Target, the FAD assembly factor SdhE from Pseudomonadota: MTGTTRSSEGLSPRRRRLLFRAWRRGTRELDLITGRFADATIDTLSEDELDAFETLCERADLDLYGWLTGSTPVPPEYDTPLYRRIAAFNHAKDAE

Starting design, a 66-residue minibinder: SNLEEFEELKRTLKMYLDAIDAYIEDPGADKNELKRLIKEYDEIYEKFLDVREKVIEDIKKEFLNQ

Predicted structure:
């Protein structure tokens, strides 16, 4: 079952593919983390941010949940402005 | 086995993903076919998540029965 709340209409193929993949990460926890962020931002991410997001979504073995909770340190190559946006977004969602 | 089903579902999801990627890249692709592929992918994806939990349960049972 998809969790997306937005249409992909008007998105470039690159952004459509990334939106699709952001919700299908292989665990329910990761789906929420990257999928909700993508729903809110995919149409406005910069080229550099798209590069970082694709890199983040390409790896199935990343412990994104552990990074967000602080149980695992963020590797330096993934501690990017985009990751920090994802982290901030998800902490705000938890407050709601 | 649950593990065999898990691996088969992974292979099936990969096949659908490749087809979906091709349709997304092709501006002339049939949009109704893309919608059908995504719907089928998501049905399989839900089963994949459920079977993943069963595999984890099987591992736990095996560990506890030592």
């Amino acid at each position: 079952m998809t969790g997306t709340t937005r249409s992909s209409e008007g998105l470039s193929p690159r952004r459509r593919r990334l939106l699709f993949r952001a919700w299908r990460r292989g665990t329910r926890e990761l789906d929420l983390i990257t999928g909700r962020f993508a729903d809110a931002t995919i149409d406005t991410l910069s080229e550099d941010e798209l590069d970082a997001f694709e890199t983040l979504c390409e790896r199935a073995d990343l412990d994104l949940y552990g990074w967000l909770t602080g149980s695992t340190p963020v590797p330096p190559e993934y501690d990017t402005p985009l990751y920090r946006r994802i982290a901030a977004f998800n902490h705000a969602k938890d407050a709601e | 086995s649950n593990l065999e089903e898990f691996e088969e579902l992974k292979r099936t999801l990969k096949m659908y993903l490749d087809a979906i990627d091709a349709y997304i890249e092709d501006p002339g692709a049939d949009k109704n076919e893309l919608k059908r592929l995504i719907k089928e992918y998501d049905e399989i994806y839900e089963k994949f998540l459920d079977v993943r939990e069963k595999v984890i349960e099987d591992i736990k049972k095996e560990f506890l029965n030592q």

The site on SdhE is rich in arginine. It includes helical residues such as Arg16, Arg17, Phe20, Arg21, Arg28 and Asp31, a loop from Arg24 to Thr27, and the start of the chain. The binder faces it with two helices.

Every structure and outcome here is computed, and none comes from an experiment. Each design is built from and compared with the template, the best design so far.

## Design 1: Tyr41→Phe

Binder Tyr41, on helix 2, rests against target Phe20 and Arg24. What happens when it loses its hydroxyl?

Prediction: The change is predicted to destabilize the complex severely, and the template stays. No reliable binding pose emerges. The hydroxyl seems to matter, although the modelled contacts do not show why.

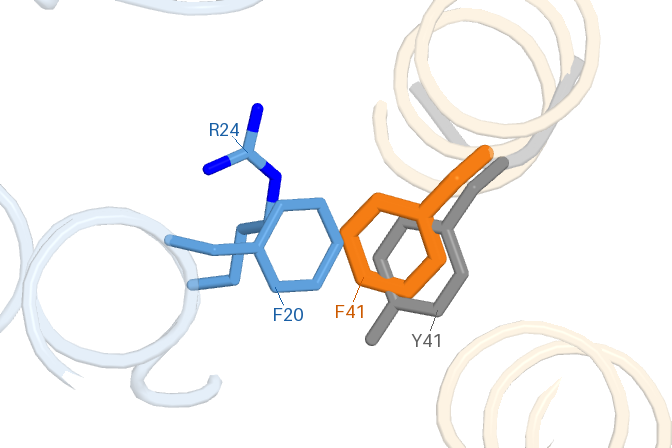
Tyr41→Phe overlaid on the template's pose, with the old side chain gray, the new one orange, and target Phe20 and Arg24 blue. Only one of the repeated predictions is pictured each time, with dashes for its possible hydrogen bonds; the description keeps to bonds found in a majority of the models.

## Design 2: Lys39→Arg

Binder Lys39, on helix 2, has no lasting contact with SdhE. Does a different positive side chain matter?

Prediction: Predicted affinity is essentially unchanged, so lysine is kept. Arginine finds no steady partner either, which probably explains the tie.

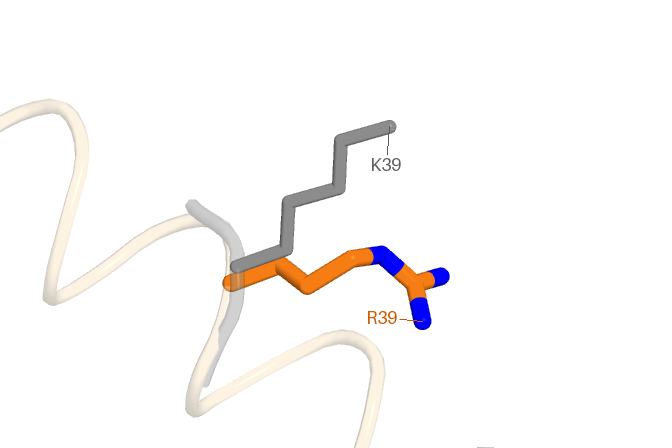
Lys39→Arg, with no target residue near enough to draw.

## Design 3: Leu17→Val + Ile38→Val + Asp50→Ala

Binder Leu17 (helix 1) and Ile38 (helix 2) both touch target Phe20, while Asp50 (helix 2) forms a salt bridge with target Arg28. How do three smaller side chains fare?

Prediction: They come out behind in the prediction and are dropped. The pose becomes uncertain. Looser packing around Phe20 or the missing charge could be responsible, but the changes cannot be judged separately.

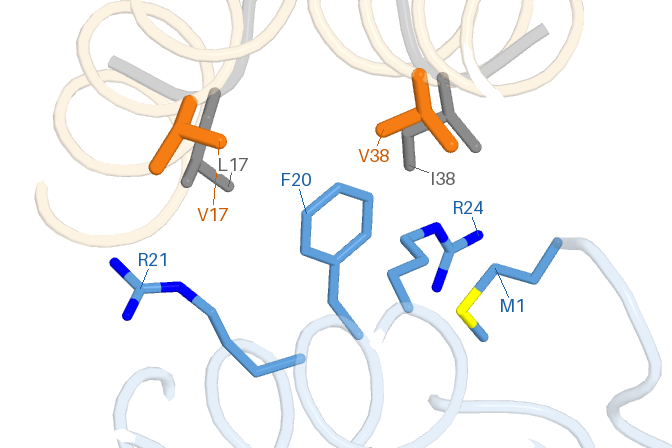
Leu17→Val + Ile38→Val, shown with target Met1, Phe20, Arg21 and Arg24.

## Design 4: Tyr45→Gln

Binder Tyr45, on helix 2, lies against target Arg24, Gly26 and Asp31. It hydrogen-bonds to Asp31 and to the target backbone at Arg25 and Gly26. What does glutamine, another hydrogen bonder, do here?

Prediction: Predicted affinity falls sharply, and tyrosine stays. The binder cannot be placed with confidence. A flexible amide probably cannot replace a rigid ring that both fills space and positions a hydroxyl.

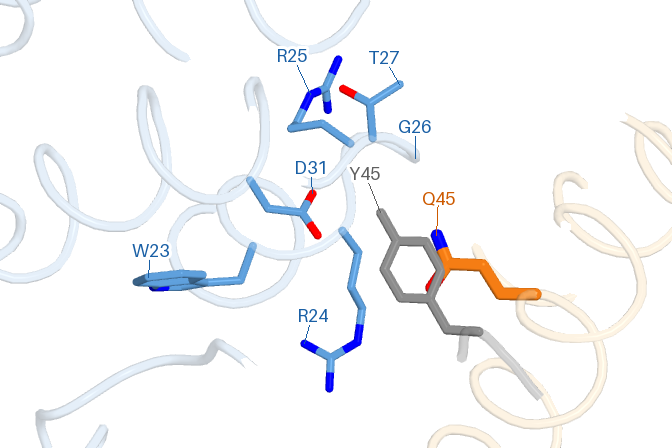
Tyr45→Gln beside target Arg24, Arg25, Gly26 and Asp31.

## Design 5: Tyr45→Lys

One partner of binder Tyr45, target Asp31, is negatively charged. Does a positive side chain suit the position?

Prediction: Lysine comes out far behind in the prediction and is discarded, with no dependable pose. Any attraction to Asp31 apparently fails to repay the loss of tyrosine's packing and hydrogen bonds.

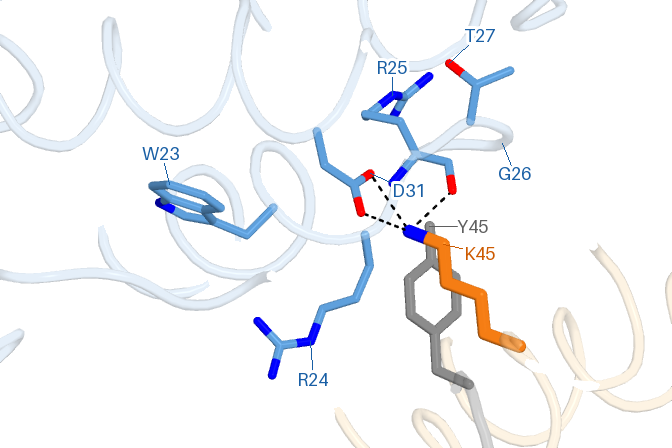
Tyr45→Lys beside target Arg24, Arg25, Gly26 and Asp31.

## Design 6: Leu49→Gln

Binder Leu49, a turn further along helix 2, covers target Gly26, Thr27 and Arg28. How does a polar residue of similar size compare?

Prediction: Glutamine is predicted to destabilize the complex greatly, so leucine remains. The new contacts are uncertain. Burying an amide without well-placed hydrogen-bond partners is costly, which may be the problem here.

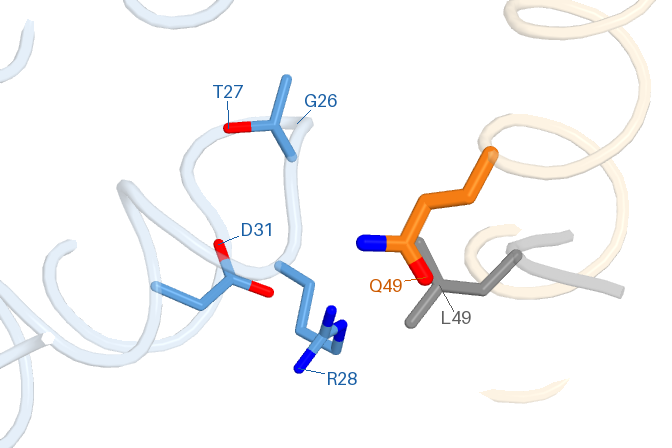
Leu49→Gln with target Gly26, Thr27, Arg28 and Asp31.

## Design 7: Leu49→Asn

Asparagine is closer in shape to binder Leu49. What happens when it takes leucine's place against target Gly26, Thr27 and Arg28?

Prediction: Predicted affinity again falls steeply, and the template stands. No clear pose is found. That both amides lose suggests the position needs a nonpolar surface, despite its polar neighbours.

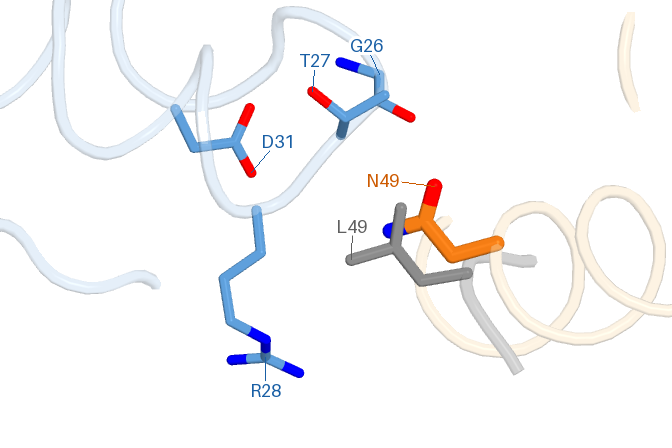
Leu49→Asn with target Gly26, Thr27, Arg28 and Asp31.

## Design 8: Glu46→Ala

Binder Glu46, on helix 2, pairs with target Arg28, and also touches target Met1 and hydrogen-bonds to its backbone. What follows from trimming it to a methyl group?

Prediction: The design comes out behind in the prediction and is set aside. Its placement is unresolved. Alanine can form neither the salt bridge nor a side-chain hydrogen bond, a likely reason for the loss.

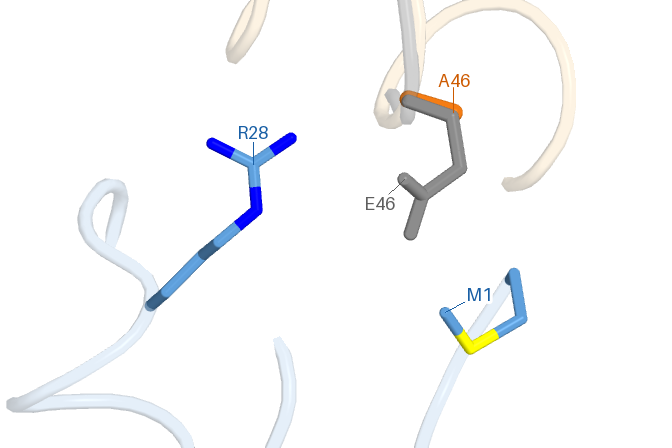
Glu46→Ala near target Met1 and Arg28.

## Design 9: Leu17→Trp + Asp42→Ser + Arg52→Ser

Binder Leu17 touches target Phe20. On helix 2, Asp42 forms a salt bridge with target Arg24, and Arg52 only grazes target Gly26 and Thr27. What comes of enlarging the first and shrinking the others?

Prediction: Together the changes are predicted to destabilize the complex strongly, and none is kept. There is no trustworthy pose. Losing the bridge to Arg24 is a plausible cause, but this design does not isolate it.

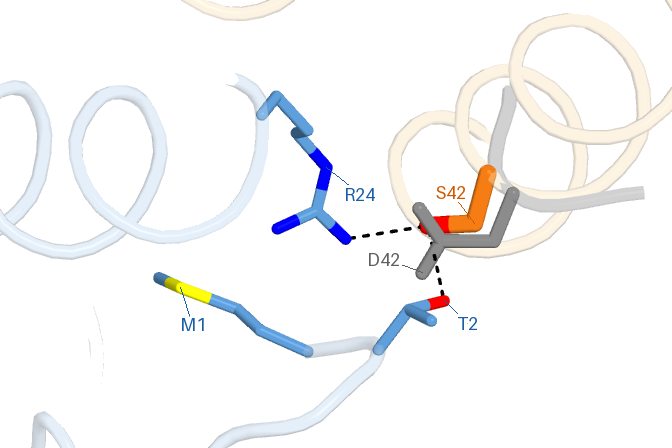
Asp42→Ser with target Met1, Thr2 and Arg24.

## Design 10: Tyr45→Trp + Glu46→Tyr + Phe48→His

On binder helix 2, Tyr45 engages the target's loop and Asp31, Glu46 meets target Met1 and Arg28, and Phe48 brushes target Gly26. How does a new set of rings perform?

Prediction: Predicted affinity falls a long way, and the template is retained. The model settles on no firm arrangement. Tryptophan may fit tyrosine's space poorly, and the charge facing Arg28 is gone, though any of the three changes could contribute.

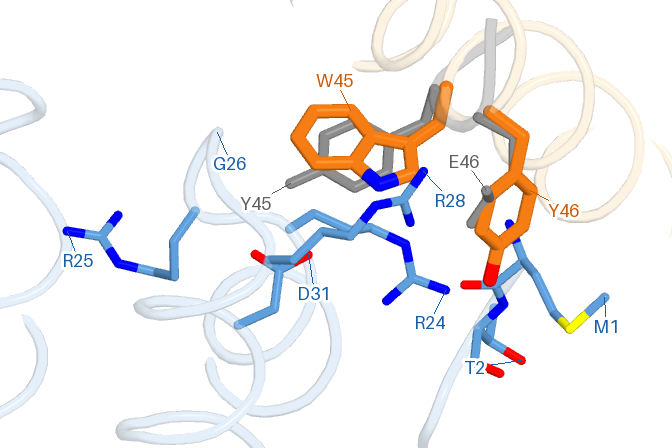
Tyr45→Trp + Glu46→Tyr overlaid on the template's pose, near target Met1, Arg24, Gly26, Arg28 and Asp31.

## Design 11: Lys31→Glu

Binder Lys31, early in helix 2, has no regular partner on SdhE. What does reversing its charge do?

Prediction: Predicted affinity rises, and this design becomes the template. Glu31 forms a salt bridge with target Arg16. An acid probably complements this positive surface better than lysine does.

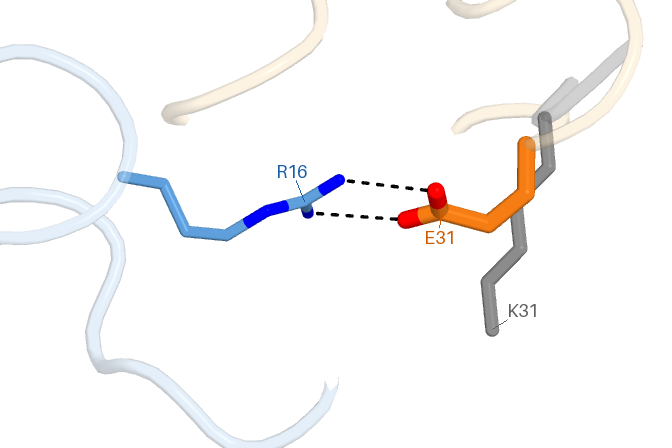
Lys31→Glu with target Arg16.

## Design 12: Tyr45→Glu

Binder Tyr45 contacts target Arg24, Arg25, Gly26 and Asp31. Does an acid suit this position too?

Prediction: Glutamate comes out far behind in the prediction and is not adopted. Its pose is unreliable. Repulsion from Asp31 may contribute, but glutamine and lysine also lose heavily, so the missing tyrosine is the simpler explanation.

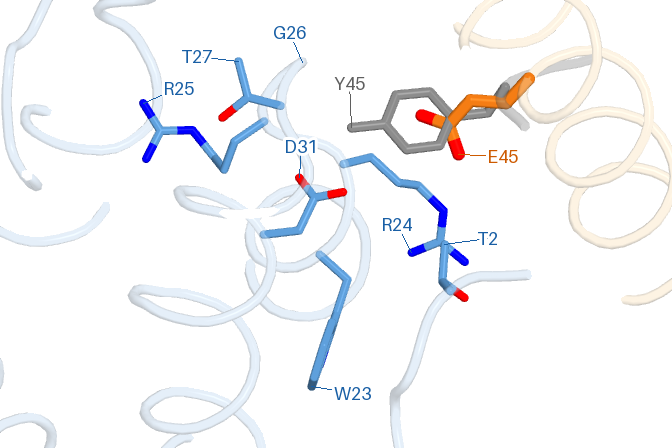
Tyr45→Glu overlaid on the template's pose, beside target Arg24, Arg25, Gly26 and Asp31.

## Design 13: Glu25→Asp

Binder Glu25, on helix 1, forms a salt bridge with target Arg17. What if the same charge sits on a shorter side chain?

Prediction: The change is predicted to stabilize the complex and joins the template. Asp25 keeps the bridge. Elsewhere, binder Asp42 gains a hydrogen bond to target Thr2, and binder Lys35 pairs with target Glu9, which also comes near the like-charged binder Glu31. The gain may reflect a less flexible bridge or these distant adjustments.

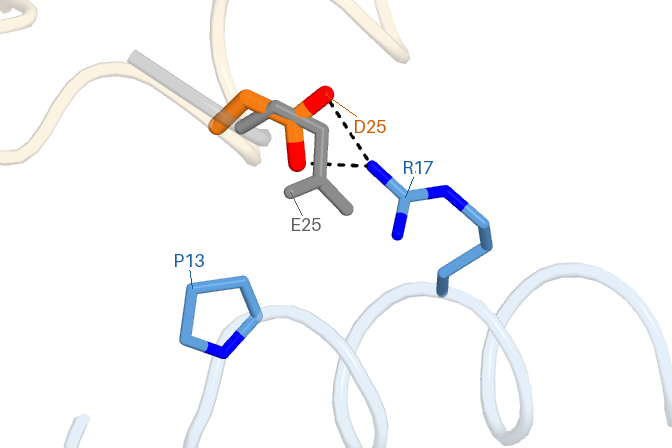
Glu25→Asp with target Pro13 and Arg17.

## Design 14: Glu4→Met + Phe6→Lys + Glu62→Lys

Binder Glu4 and Phe6 (helix 1) and Glu62 (helix 2) make no persistent contact with SdhE. Does replacing them make a difference?

Prediction: The trio comes out ahead in the prediction and is carried forward. None of the new residues engages the target steadily, and the hydrogen bond from binder Asp42 to target Thr2 disappears. The contacts do not explain this gain.

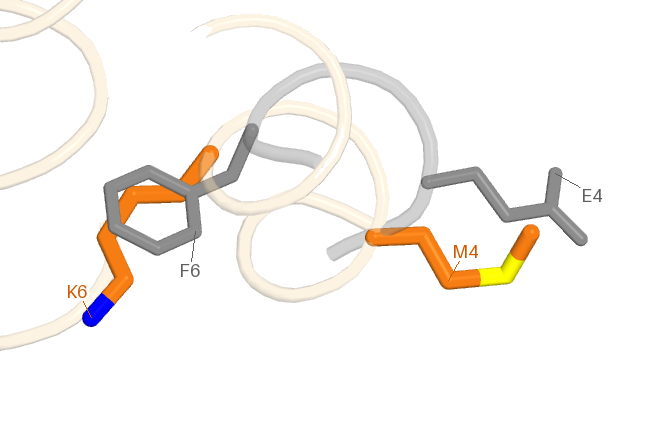
Glu4→Met + Phe6→Lys, with no target residue near enough to draw.

## Design 15: Glu31→Tyr

Binder Glu31 pairs with target Arg16. Aromatic rings can also interact with arginine, so how does tyrosine compare?

Prediction: Predicted affinity falls, and glutamate stays. Like the original lysine, tyrosine makes no lasting contact, which supports a preference for negative charge here.

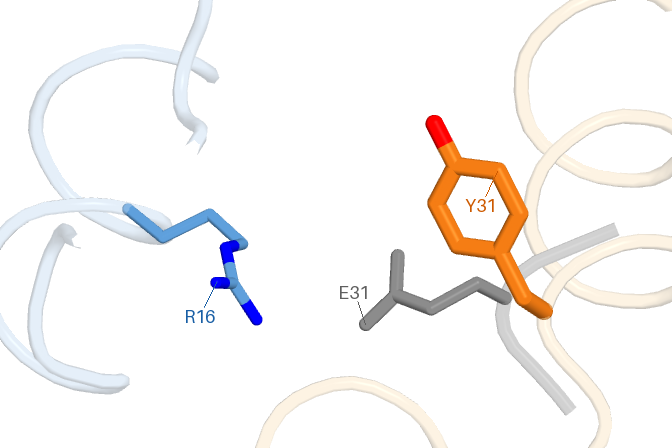
Glu31→Tyr with target Arg16.

## Design 16: Leu17→Trp

Binder Leu17 leans on target Phe20. What does tryptophan do as the only change?

Prediction: The design comes out about level in the prediction, so leucine is kept. Trp17 touches target Phe20 and Arg21 without evident benefit. This points to the serines as the trouble in Design 9, although the template has since changed.

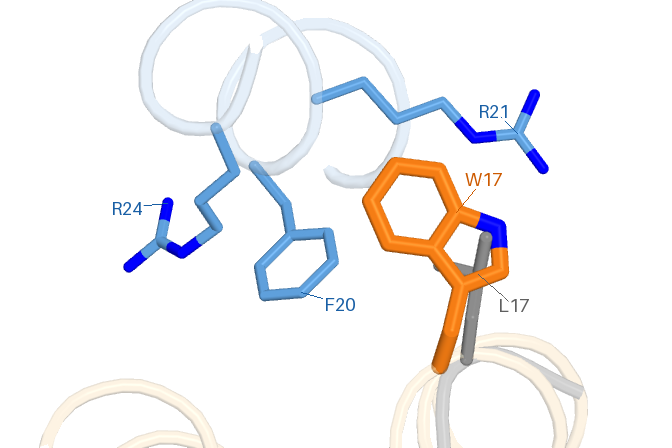
Leu17→Trp with target Phe20, Arg21 and Arg24.

## Design 17: Asp21→Tyr

Binder Asp21, on helix 1, forms salt bridges with target Arg17 and Arg21. What happens when a neutral ring replaces it?

Prediction: Predicted affinity holds roughly steady, and the template is unchanged. Tyr21 lies against Arg17, and that packing may offset the lost bridges.

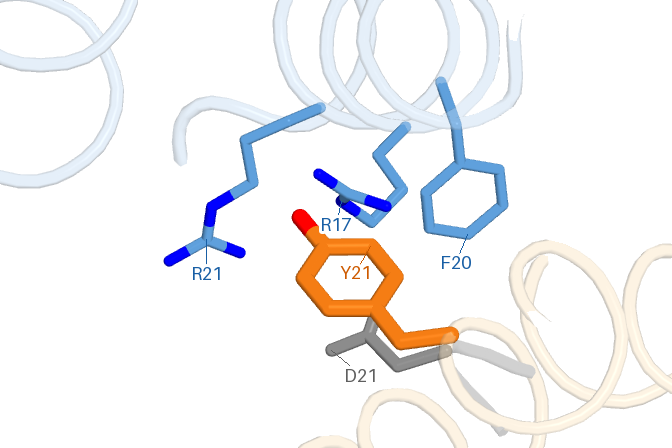
Asp21→Tyr with target Arg17, Phe20 and Arg21.

## The final design

The best overall is Design 14: SNLMEKEELKRTLKMYLDAIDAYIDDPGADENELKRLIKEYDEIYEKFLDVREKVIEDIKKKFLNQ

It carries Glu4→Met + Phe6→Lys + Glu25→Asp + Lys31→Glu + Glu62→Lys and comes out far ahead of the starting design in the prediction, with a confidently modelled interface.

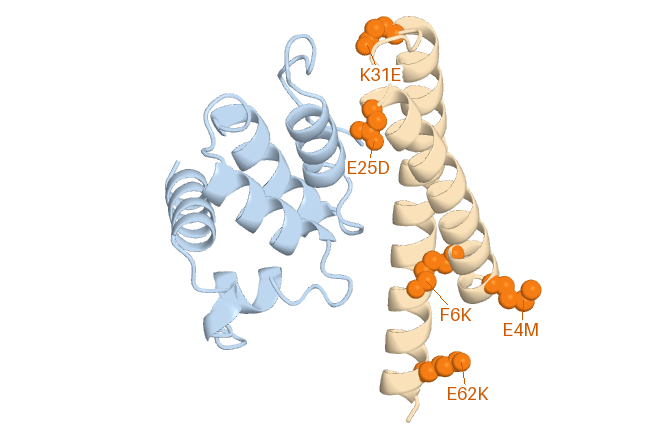
The final complex, with the target pale blue, the binder pale orange, and side chains that differ from the start as orange spheres.

## What SdhE wants from a binder

The predictions favor keeping binder Tyr41, Tyr45 and Leu49 along helix 2. Tyr41 meets target Phe20 and Arg24, Tyr45 combines packing with hydrogen bonds to the target's loop and Asp31, and Leu49 gives that loop a nonpolar cover. Binder Leu17, Ile20 and Ile38 surround target Phe20 with hydrophobic side chains, and position 17 also tolerates tryptophan.

Around this core, the predictions favor acids facing the target's arginines. Single changes support binder Glu31 opposite Arg16, Glu46 opposite Arg28, and Asp25 over glutamate opposite Arg17. In the final model, binder Asp42 also pairs with target Arg24, and binder Asp50 and Glu53 with target Arg28, though none is tested alone. Binder position 21 accepts either aspartate or tyrosine.

The changes to avoid, by these predictions, are removing the hydroxyl of binder Tyr41, replacing Tyr45 with a flexible polar or charged residue, putting an amide at position 49, and giving up the acid at position 31 or 46.